The target is the bacterio-opsin activator HTH domain protein from Caldivirga maquilingensis.

Target sequence: MLTMIQLTMPIQTTVMVIEHDDWSVFTRDTGVKATVESSIPIPSLGIKRSVVNINASSIGEVKELMRRIKEFRQVKAMNVLDKHVSRNNVTVTLSTIRVLNNSVLELLLNNNVYYYRELITSGLEYWLVVASDLSNLIRELRERAWLRIIKNTNVNALLSNAPLTRRETQILKVAYETGYFNWPRGISLSQLASKLSISKATLAEELRSIERKLVQMELYRDNLLNQTR

Starting binder sequence: MSEKEAKELFEEIKRVLKDGEKYMGDSKIFKFYQRLIANQIARYVGAGGDERAKKRALRVLRIILEYLKIVIEEEKEKQRR

This is the structural model for those sequences.
């Protein structure tokens, strides 16, 4: 199956979290999880074709996402290939065609990538990439996008324990730097909310979400949530 | 969808890959498609009894194959000129 690749080439593996200007941002503040089954480059036509399996609890969420994908400037076509709807589980398989130029896939093609998976949730793209040399790929991606390398992780766990978004990271950084987490506190919740130009209630919810994610990530790192190590 | 259809698809894949090897064997794009196909076959095999996953894998595999044929035909035309 992969025998010829395994016999002849060194292999490096990484998991990257990417935030950039693509329709993946429309999954922010939704319960949508999207698995990219394949993303296929056709350089002579200047396009890439992707087959995406979207899972959500509400058909309304999926319909709204599809509308926004169709309207996204770089998307040239979108078709529904399959749909399965039950009471609390909606799965839709989409085919999308978009411009290849400035896509992550373009960089993968140009950097001799052997294997990749893309998962999309919460406005973020999670890329598992296997290649002979990841250094140039990472450098080029950082020039186009916000990028975080996630070490030592199971891809399925990422779907359950999404890393902090760019916005959540910003909130956490400001909270830490202003002493919100100190004893005694260097800043009150109200003062921090004012500094971030959001309501106190909004900040409280954001901090709770951030704290939940950080606890989950720490427990996962210690293998307390995943006992198959 | 059917085992017969899957078998026919795999035989067609073998033929197309041999053709691509002949005209494009060392090209970056051909090697990329070889890996896409290999990965998709692995997903088909690994789906086990999950018939929806198997159907999806075969559908993706057909799409990859159709674009590979286009890429190969473009190379054939280029070499004739």
């Amino acid at each position: 199956m992969l025998t010829m690749i395994q016999l002849t080439m060194p292999i490096q593996t990484t998991v990257m979290v990417i935030e950039h200007d693509d329709w993946s941002v429309f999954t922010r503040d939704t319960g949508v999880k999207a698995t990219v089954e394949s993303s296929i480059p056709i350089p002579s036509l200047g396009i890439k074709r992707s087959v995406v399996n979207i899972n959500a609890s509400s058909i309304g969420e999926v319909k709204e996402l599809m509308r926004r994908i169709k309207e996204f400037r770089q998307v040239k076509a979108m078709n529904v290939l399959d749909k399965h709807v039950s009471r609390n589980n909606v799965t839709v398989t989409l085919s999308t065609i978009r411009v290849l130029n400035n896509s992550v896939l373009e960089l993968l093609l140009n950097n001799n990538v052997y294997y990749y998976r893309e998962l999309i949730t919460s406005g973020l793209e999670y890329w598992l990439v296997v290649a002979s040399d990841l250094s140039n790929l990472i450098r080029e991606l950082r020039e186009r996008a916000w990028l975080r390398i996630i070490k030592n992780t199971n891809v399925n766990a990422l779907l359950s324990n999404a890393p902090l978004t760019r916005r959540e990271t910003q909130i956490l950084k400001v909270a830490y730097e202003t002493g919100y987490f100190n004893w005694p506190r260097g800043i009150s919740l109200s003062q921090l909310a004012s500094k971030l130009s959001i309501s106190k209630a909004t900040l409280a919810e954001e901090l709770r979400s951030i704290e939940r994610k950080l606890v989950q990530m720490e427990l996962y790192r210690d293998n307390l949530l995943n006992q198959t190590r | 969808m059917s085992e017969k259809e899957a078998k026919e698809l795999f035989e067609e894949i073998k033929r197309v890959l041999k053709d691509g090897e002949k005209y494009m064997g060392d090209s970056k794009i051909f090697k990329f498609y070889q890996r896409l196909i290999a990965n998709q076959i692995a997903r088909y095999v690994g789906a086990g009894g999950d018939e929806r996953a198997k159907k999806r894998a075969l559908r993706v595999l057909r799409i990859i194959l159709e674009y590979l044929k286009i890429v190969i035909e473009e190379e054939k035309e280029k070499q004739r000129r």

All structures and binding changes described here are computed predictions, not experimental observations.

For binding to the target, D19E/I29L/R35F/R59L is predicted to be inconsequential. The binder's L29 rests on target P43 and L109 as the isoleucine does, and position 19 has no lasting contact either way. Binder F35 and L59 still lie against target Y114 and L81, but give up the arginines' hydrogen bonds to target N112 and the L81 backbone. A new bond from binder Q40 to the backbone of target E37 may compensate. The starting binder remains the working design, on which further mutations are made.

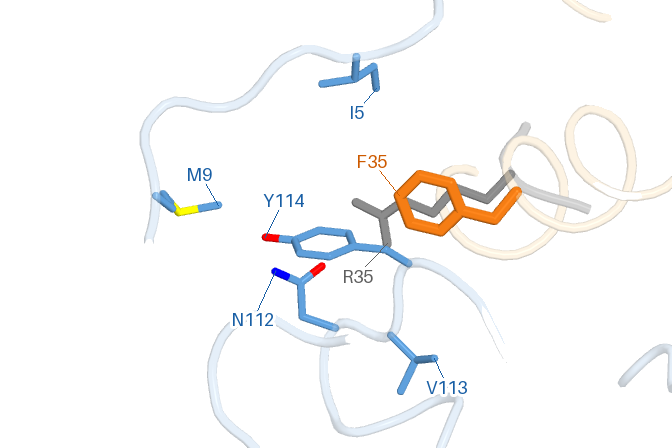
Binder R35F near target N112, V113 and Y114, with the old side chain gray, the new one orange and target residues blue. In every panel, a dashed line is a polar contact in that particular model; the text goes by what most predictions agree on, which may be fewer bonds.

N39A/Q40L/R59Q/I63L, compared with the working design, is predicted to reduce affinity sharply. Before mutation, binder N39 in helix 2 leans on target Y115, while in helix 3, R59 meets target L81 and I63 meets target I40 and R49. The variant cannot be placed reliably on the target, so its contacts are unknown and no single mutation can be blamed.

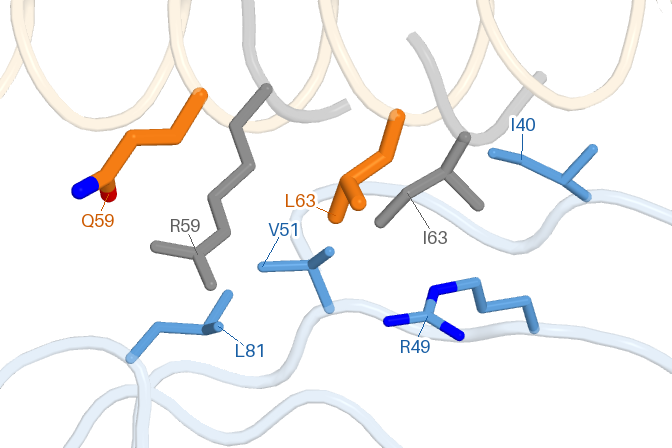
Binder I63L and R59Q with target I40, R49, V51 and L81.

With R35E/Q40I/R59K/V60I, affinity for the target will probably fall a long way. The binder shifts: E35 loses the hydrogen bond to target N112 and only grazes Y114, while K59 loses the backbone bond to target L81 and hardly reaches that residue. Binder I40 brushes target E37 with a side chain that cannot hydrogen-bond, and binder I60 keeps target V51 while also pressing on E37. Surrounding that acid with nonpolar groups may be part of the cost.

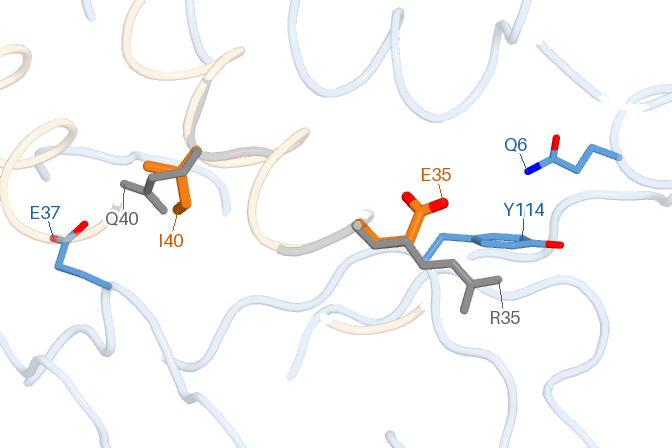
Binder R35E and Q40I near target Q6, E37 and Y114, with the old binder overlaid on the new pose.

For binding, L36M/N39G is modelled as very harmful. In the working design, binder L36 sits against target I40 and Y116, and N39, a helical turn later, against target Y115. No trustworthy complex emerges for the variant. Methionine is more flexible than leucine, and glycine both removes a side chain and tends to loosen a helix, so either could unsettle this part of helix 2.

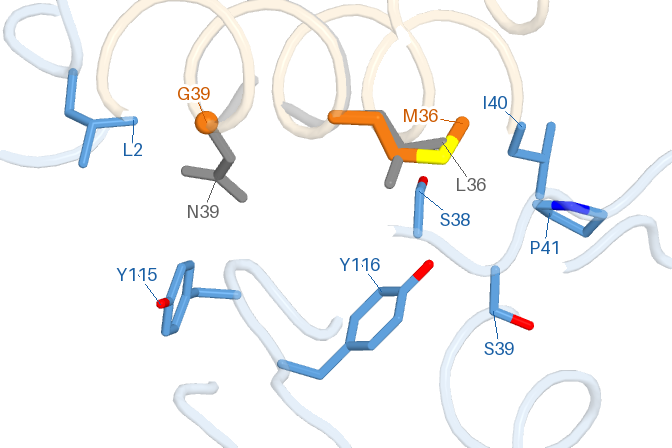
Binder L36M and N39G, overlaid on the earlier pose, with target I40, Y115 and Y116.

F32M/Y33A, set against the working design, is expected to weaken affinity greatly. Binder F32 normally fills a hydrophobic patch formed by target P41, L105, L109 and Y116, while binder Y33 covers target I40 and hydrogen-bonds to the P41 backbone. The variant's binding mode is uncertain, but removing both rings and the tyrosine hydroxyl plausibly takes away much of the grip of helix 2.

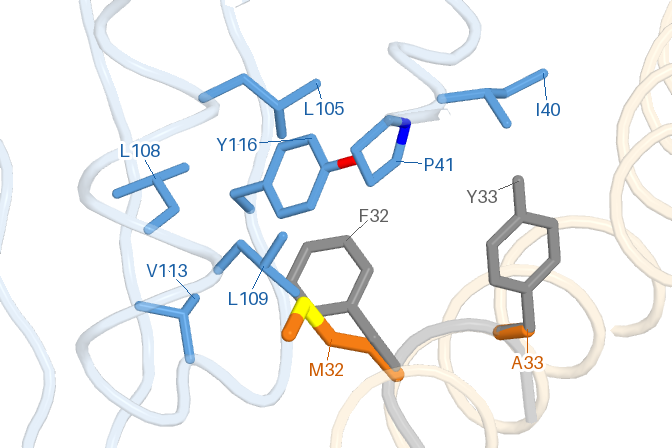
Binder F32M and Y33A, overlaid on the earlier pose, with target I40, P41, L105, L109 and Y116.

After R43G/R56V/R59Y/I63F, affinity is likely to drop steeply in the model. The mutations remove binder R43 and R56, which both form salt bridges with target E37. They also put bulky rings where binder R59 meets target L81 and binder I63 meets target I40 and R49. Lost charge pairing, crowding and a glycine within a helix are all possible causes, with no dependable structure to separate them.

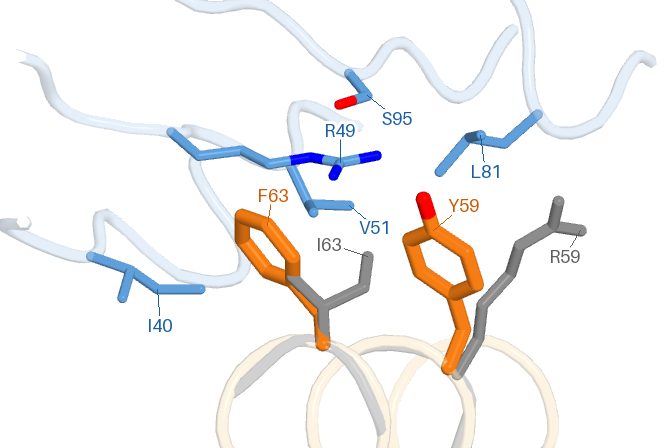
Binder I63F and R59Y, overlaid on the earlier pose, with target I40, R49, V51 and L81.

For binding to the target, F32L/L36V/R52K/R56F is computed to be severely damaging. Smaller side chains replace binder F32 and L36, which share the hydrophobic surface around target Y116. In helix 3, the original R52 lies on target H84, and R56 pairs with target E37 and touches N53. The new design finds no convincing placement; thinner packing and the missing charge at 56 could both contribute.

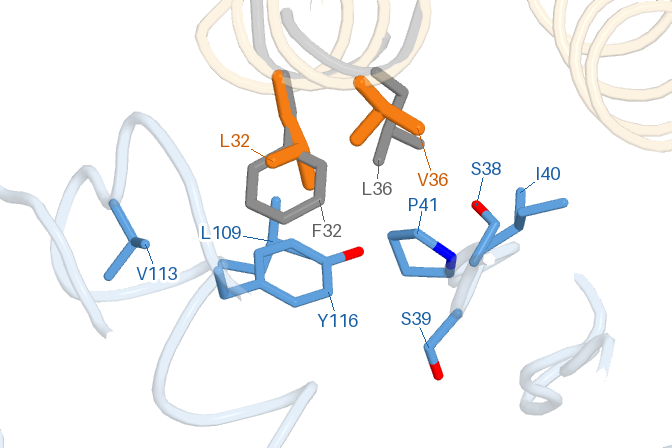
Binder F32L and L36V, overlaid on the earlier pose, with target I40, P41, L109 and Y116.

Y33H/E74S, relative to the working design, is predicted to lower affinity greatly. Binder H33 keeps the tyrosine's contact with target I40 and its bond to the P41 backbone, whereas the short binder S74 loses the hydrogen bond to target S44. As the binder moves, its R52 gains a bond to target H84, its R35 loses the one to target N112, and its Y67 leaves target I40. These changes do not readily explain so large a loss.

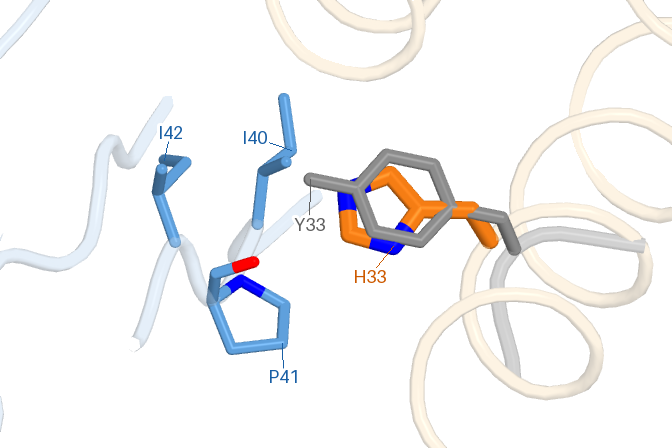
Binder Y33H with target I40, P41 and I42.

With A38L/E74L, predicted affinity decreases steeply. Binder A38 only skims target L2, so a leucine may lack room there, and leucine at binder position 74 cannot reproduce the glutamate's hydrogen bond to target S44. Both explanations are tentative, because the variant's position on the target is unresolved.

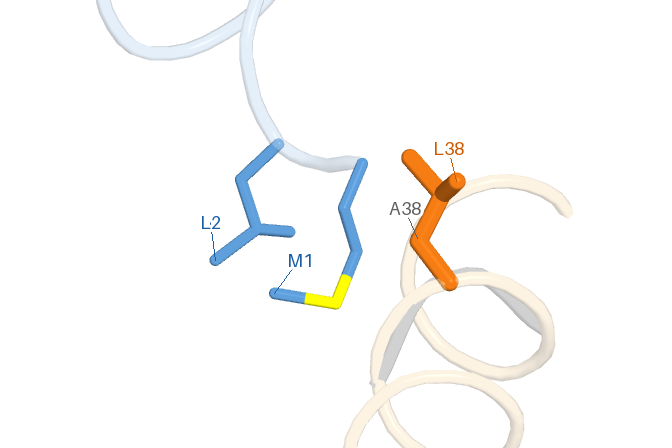
Binder A38L, overlaid on the earlier pose, with target M1 and L2.

For binding, F32M/N39Y/R43V/Y67W is expected to be highly detrimental. Each mutation alters an existing contact: binder F32 on the hydrophobic patch, N39 on target Y115, R43 on target E37, and Y67 across target I40, I42 and R49, with a hydrogen bond to the last. No reliable complex results. The larger rings at 39 and 67 may fit poorly, though F32M also appears in an earlier design that fares as badly.

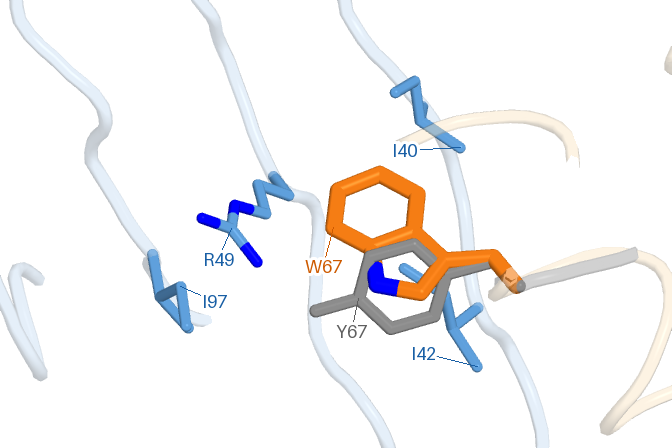
Binder Y67W, overlaid on the earlier pose, with target I40, I42, R49 and I97.

F32L/R35A, compared with the working design, is predicted to reduce affinity. Binder L32 holds target P41 and Y116 but no longer reaches L105 or L109, and binder I29 also slips off L109. Binder A35 loses the bond to target N112 and most of the contact with Y114. Gains elsewhere do not make up the difference: binder K28 touches target N112, and binder N39 and Q40 hydrogen-bond to target Y115 and the E37 backbone. Incomplete filling of the hydrophobic patch is a plausible cause, although F32L is not tested alone.

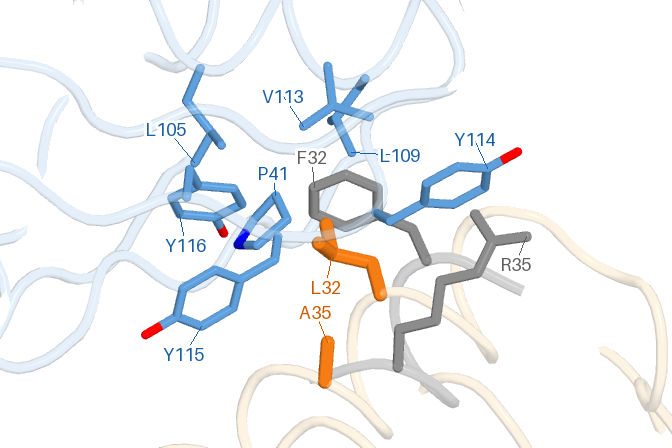
Binder F32L and R35A with target P41, L105, L109, Y114 and Y116.

In the event of R52Y/I63E, affinity is expected to decrease greatly. Binder E63 trades the isoleucine's nonpolar packing for a salt bridge with target R49, while binder Y52 leaves target H84 and scarcely meets D82. In the altered pose, binder V60 gains target S38 and binder R59 loses its bond to the target's L81 backbone. The new salt bridge may not repay the cost of drawing a carboxylate out of water.

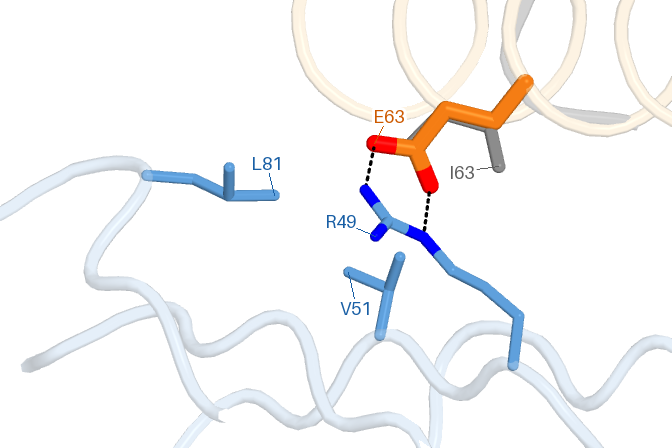
Binder I63E near target R49, V51 and L81, with the old binder overlaid on the new pose.

For binding to the target, A42S/R43K/R52Q/R56I is predicted to be harmful. Binder K43 retains the salt bridge and backbone hydrogen bond with target E37 but loses the arginine's packing there. Binder I56 touches E37 instead of pairing with its charge, and leaves target N53. Binder Q52 exchanges target H84 for a hydrogen bond to D82, and position 42 still has no stable contact. A poorer fit around the target's E37 may account for the decline.

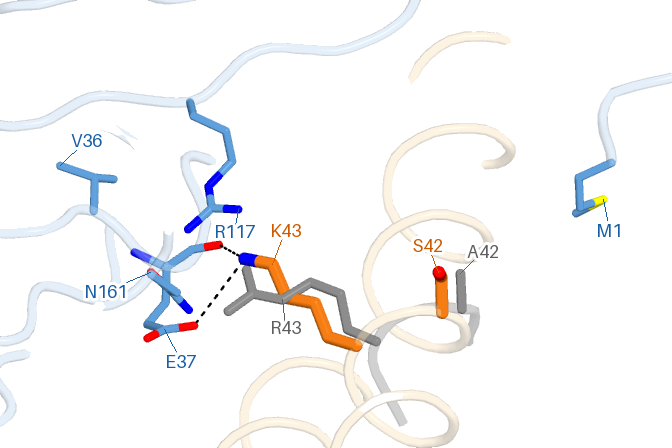
Binder R43K and A42S with target V36, E37 and R117.

I29L/Q40H/E75A/Q79S, compared with the working design, is predicted to enhance affinity. Where binder Q40 only brushes target E37 and S38, H40 hydrogen-bonds to the E37 backbone and to S38, and also rests against S38. Binder L29 keeps target P43 and L109, and positions 75 and 79 make no persistent contact before or after. The pose adjusts, costing binder R59 its bond to the target's L81 backbone. Histidine, a compact ring able to donate and accept hydrogen bonds, seems well suited to this target strand, though its effect is not isolated. All four mutations enter the working design.

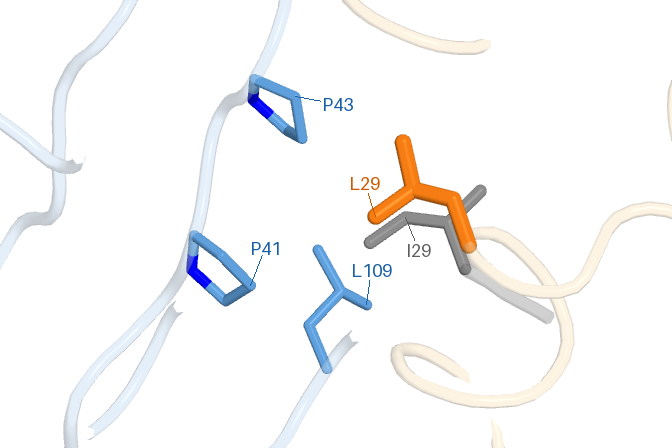
Binder I29L with target P41, P43 and L109.

With R35N/Y67A added, affinity is expected to increase again. Binder N35 lacks the arginine's bond to target N112 and only grazes V113 and Y114. Binder A67 keeps target I42 but gives up I40 and R49, including the hydrogen bond. The binder resettles, bringing its I70 onto target L45 and its E74 against target S44, while its R43 loses the salt bridge with target E37 and its I63 leaves target I40. The mutated residues' own contacts do not explain the gain; their smaller size may let helix 3 seat better. Both mutations are kept.

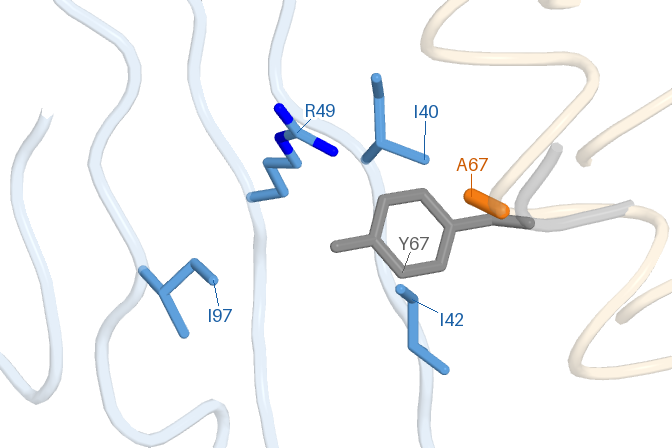
Binder Y67A with target I40, I42, R49 and I97.

The best design overall carries I29L/R35N/Q40H/Y67A/E75A/Q79S. It is predicted to bind far better than the start, and its interface is modelled with confidence.

Final binder sequence: MSEKEAKELFEEIKRVLKDGEKYMGDSKLFKFYQNLIANHIARYVGAGGDERAKKRALRVLRIILEALKIVIEEAKEKSRR

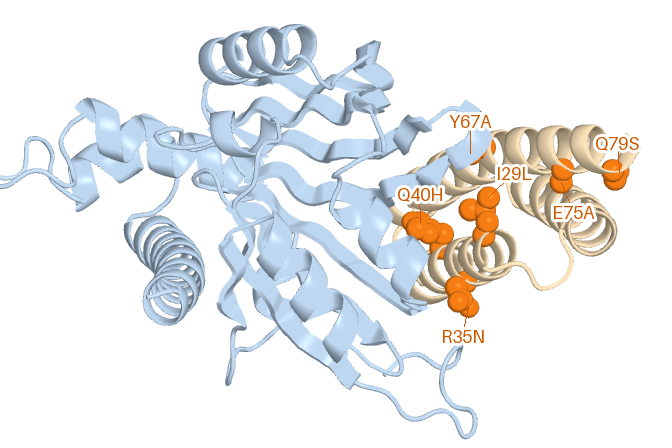
The whole final complex, with the target pale blue, the binder pale orange and side chains that differ from the start as orange spheres.

The predictions favor a binder whose helix 2 combines hydrophobic packing with hydrogen bonds to the target backbone. Binder F32 spans target P41, L105, L109 and Y116, supported by leucine or isoleucine at 29. Binder Y33 and L36 cover target I40. Polar groups on binder Y33, N39, H40 and R43 bond to the backbone at target P41, Y114 and E37, with H40 also engaging target S38. On helix 3, aliphatic side chains are favored: V60 on target V51, I63 on target R49, I64 on target I40, a small A67 and V71 on target I42, and I70 on target L45. Binder R59 and E74 flank them at target L81 and S44.

The predictions disfavor designs that replace binder F32, Y33, L36, N39, R43, R56, I63 or E74, put an aliphatic residue at 40, or introduce glycine into helix 2. Because every mutation is made alongside others, these are cautions about combinations. Fit appears to matter more than any one polar contact, since a design that adds a salt bridge falls far behind and the best design gives one up.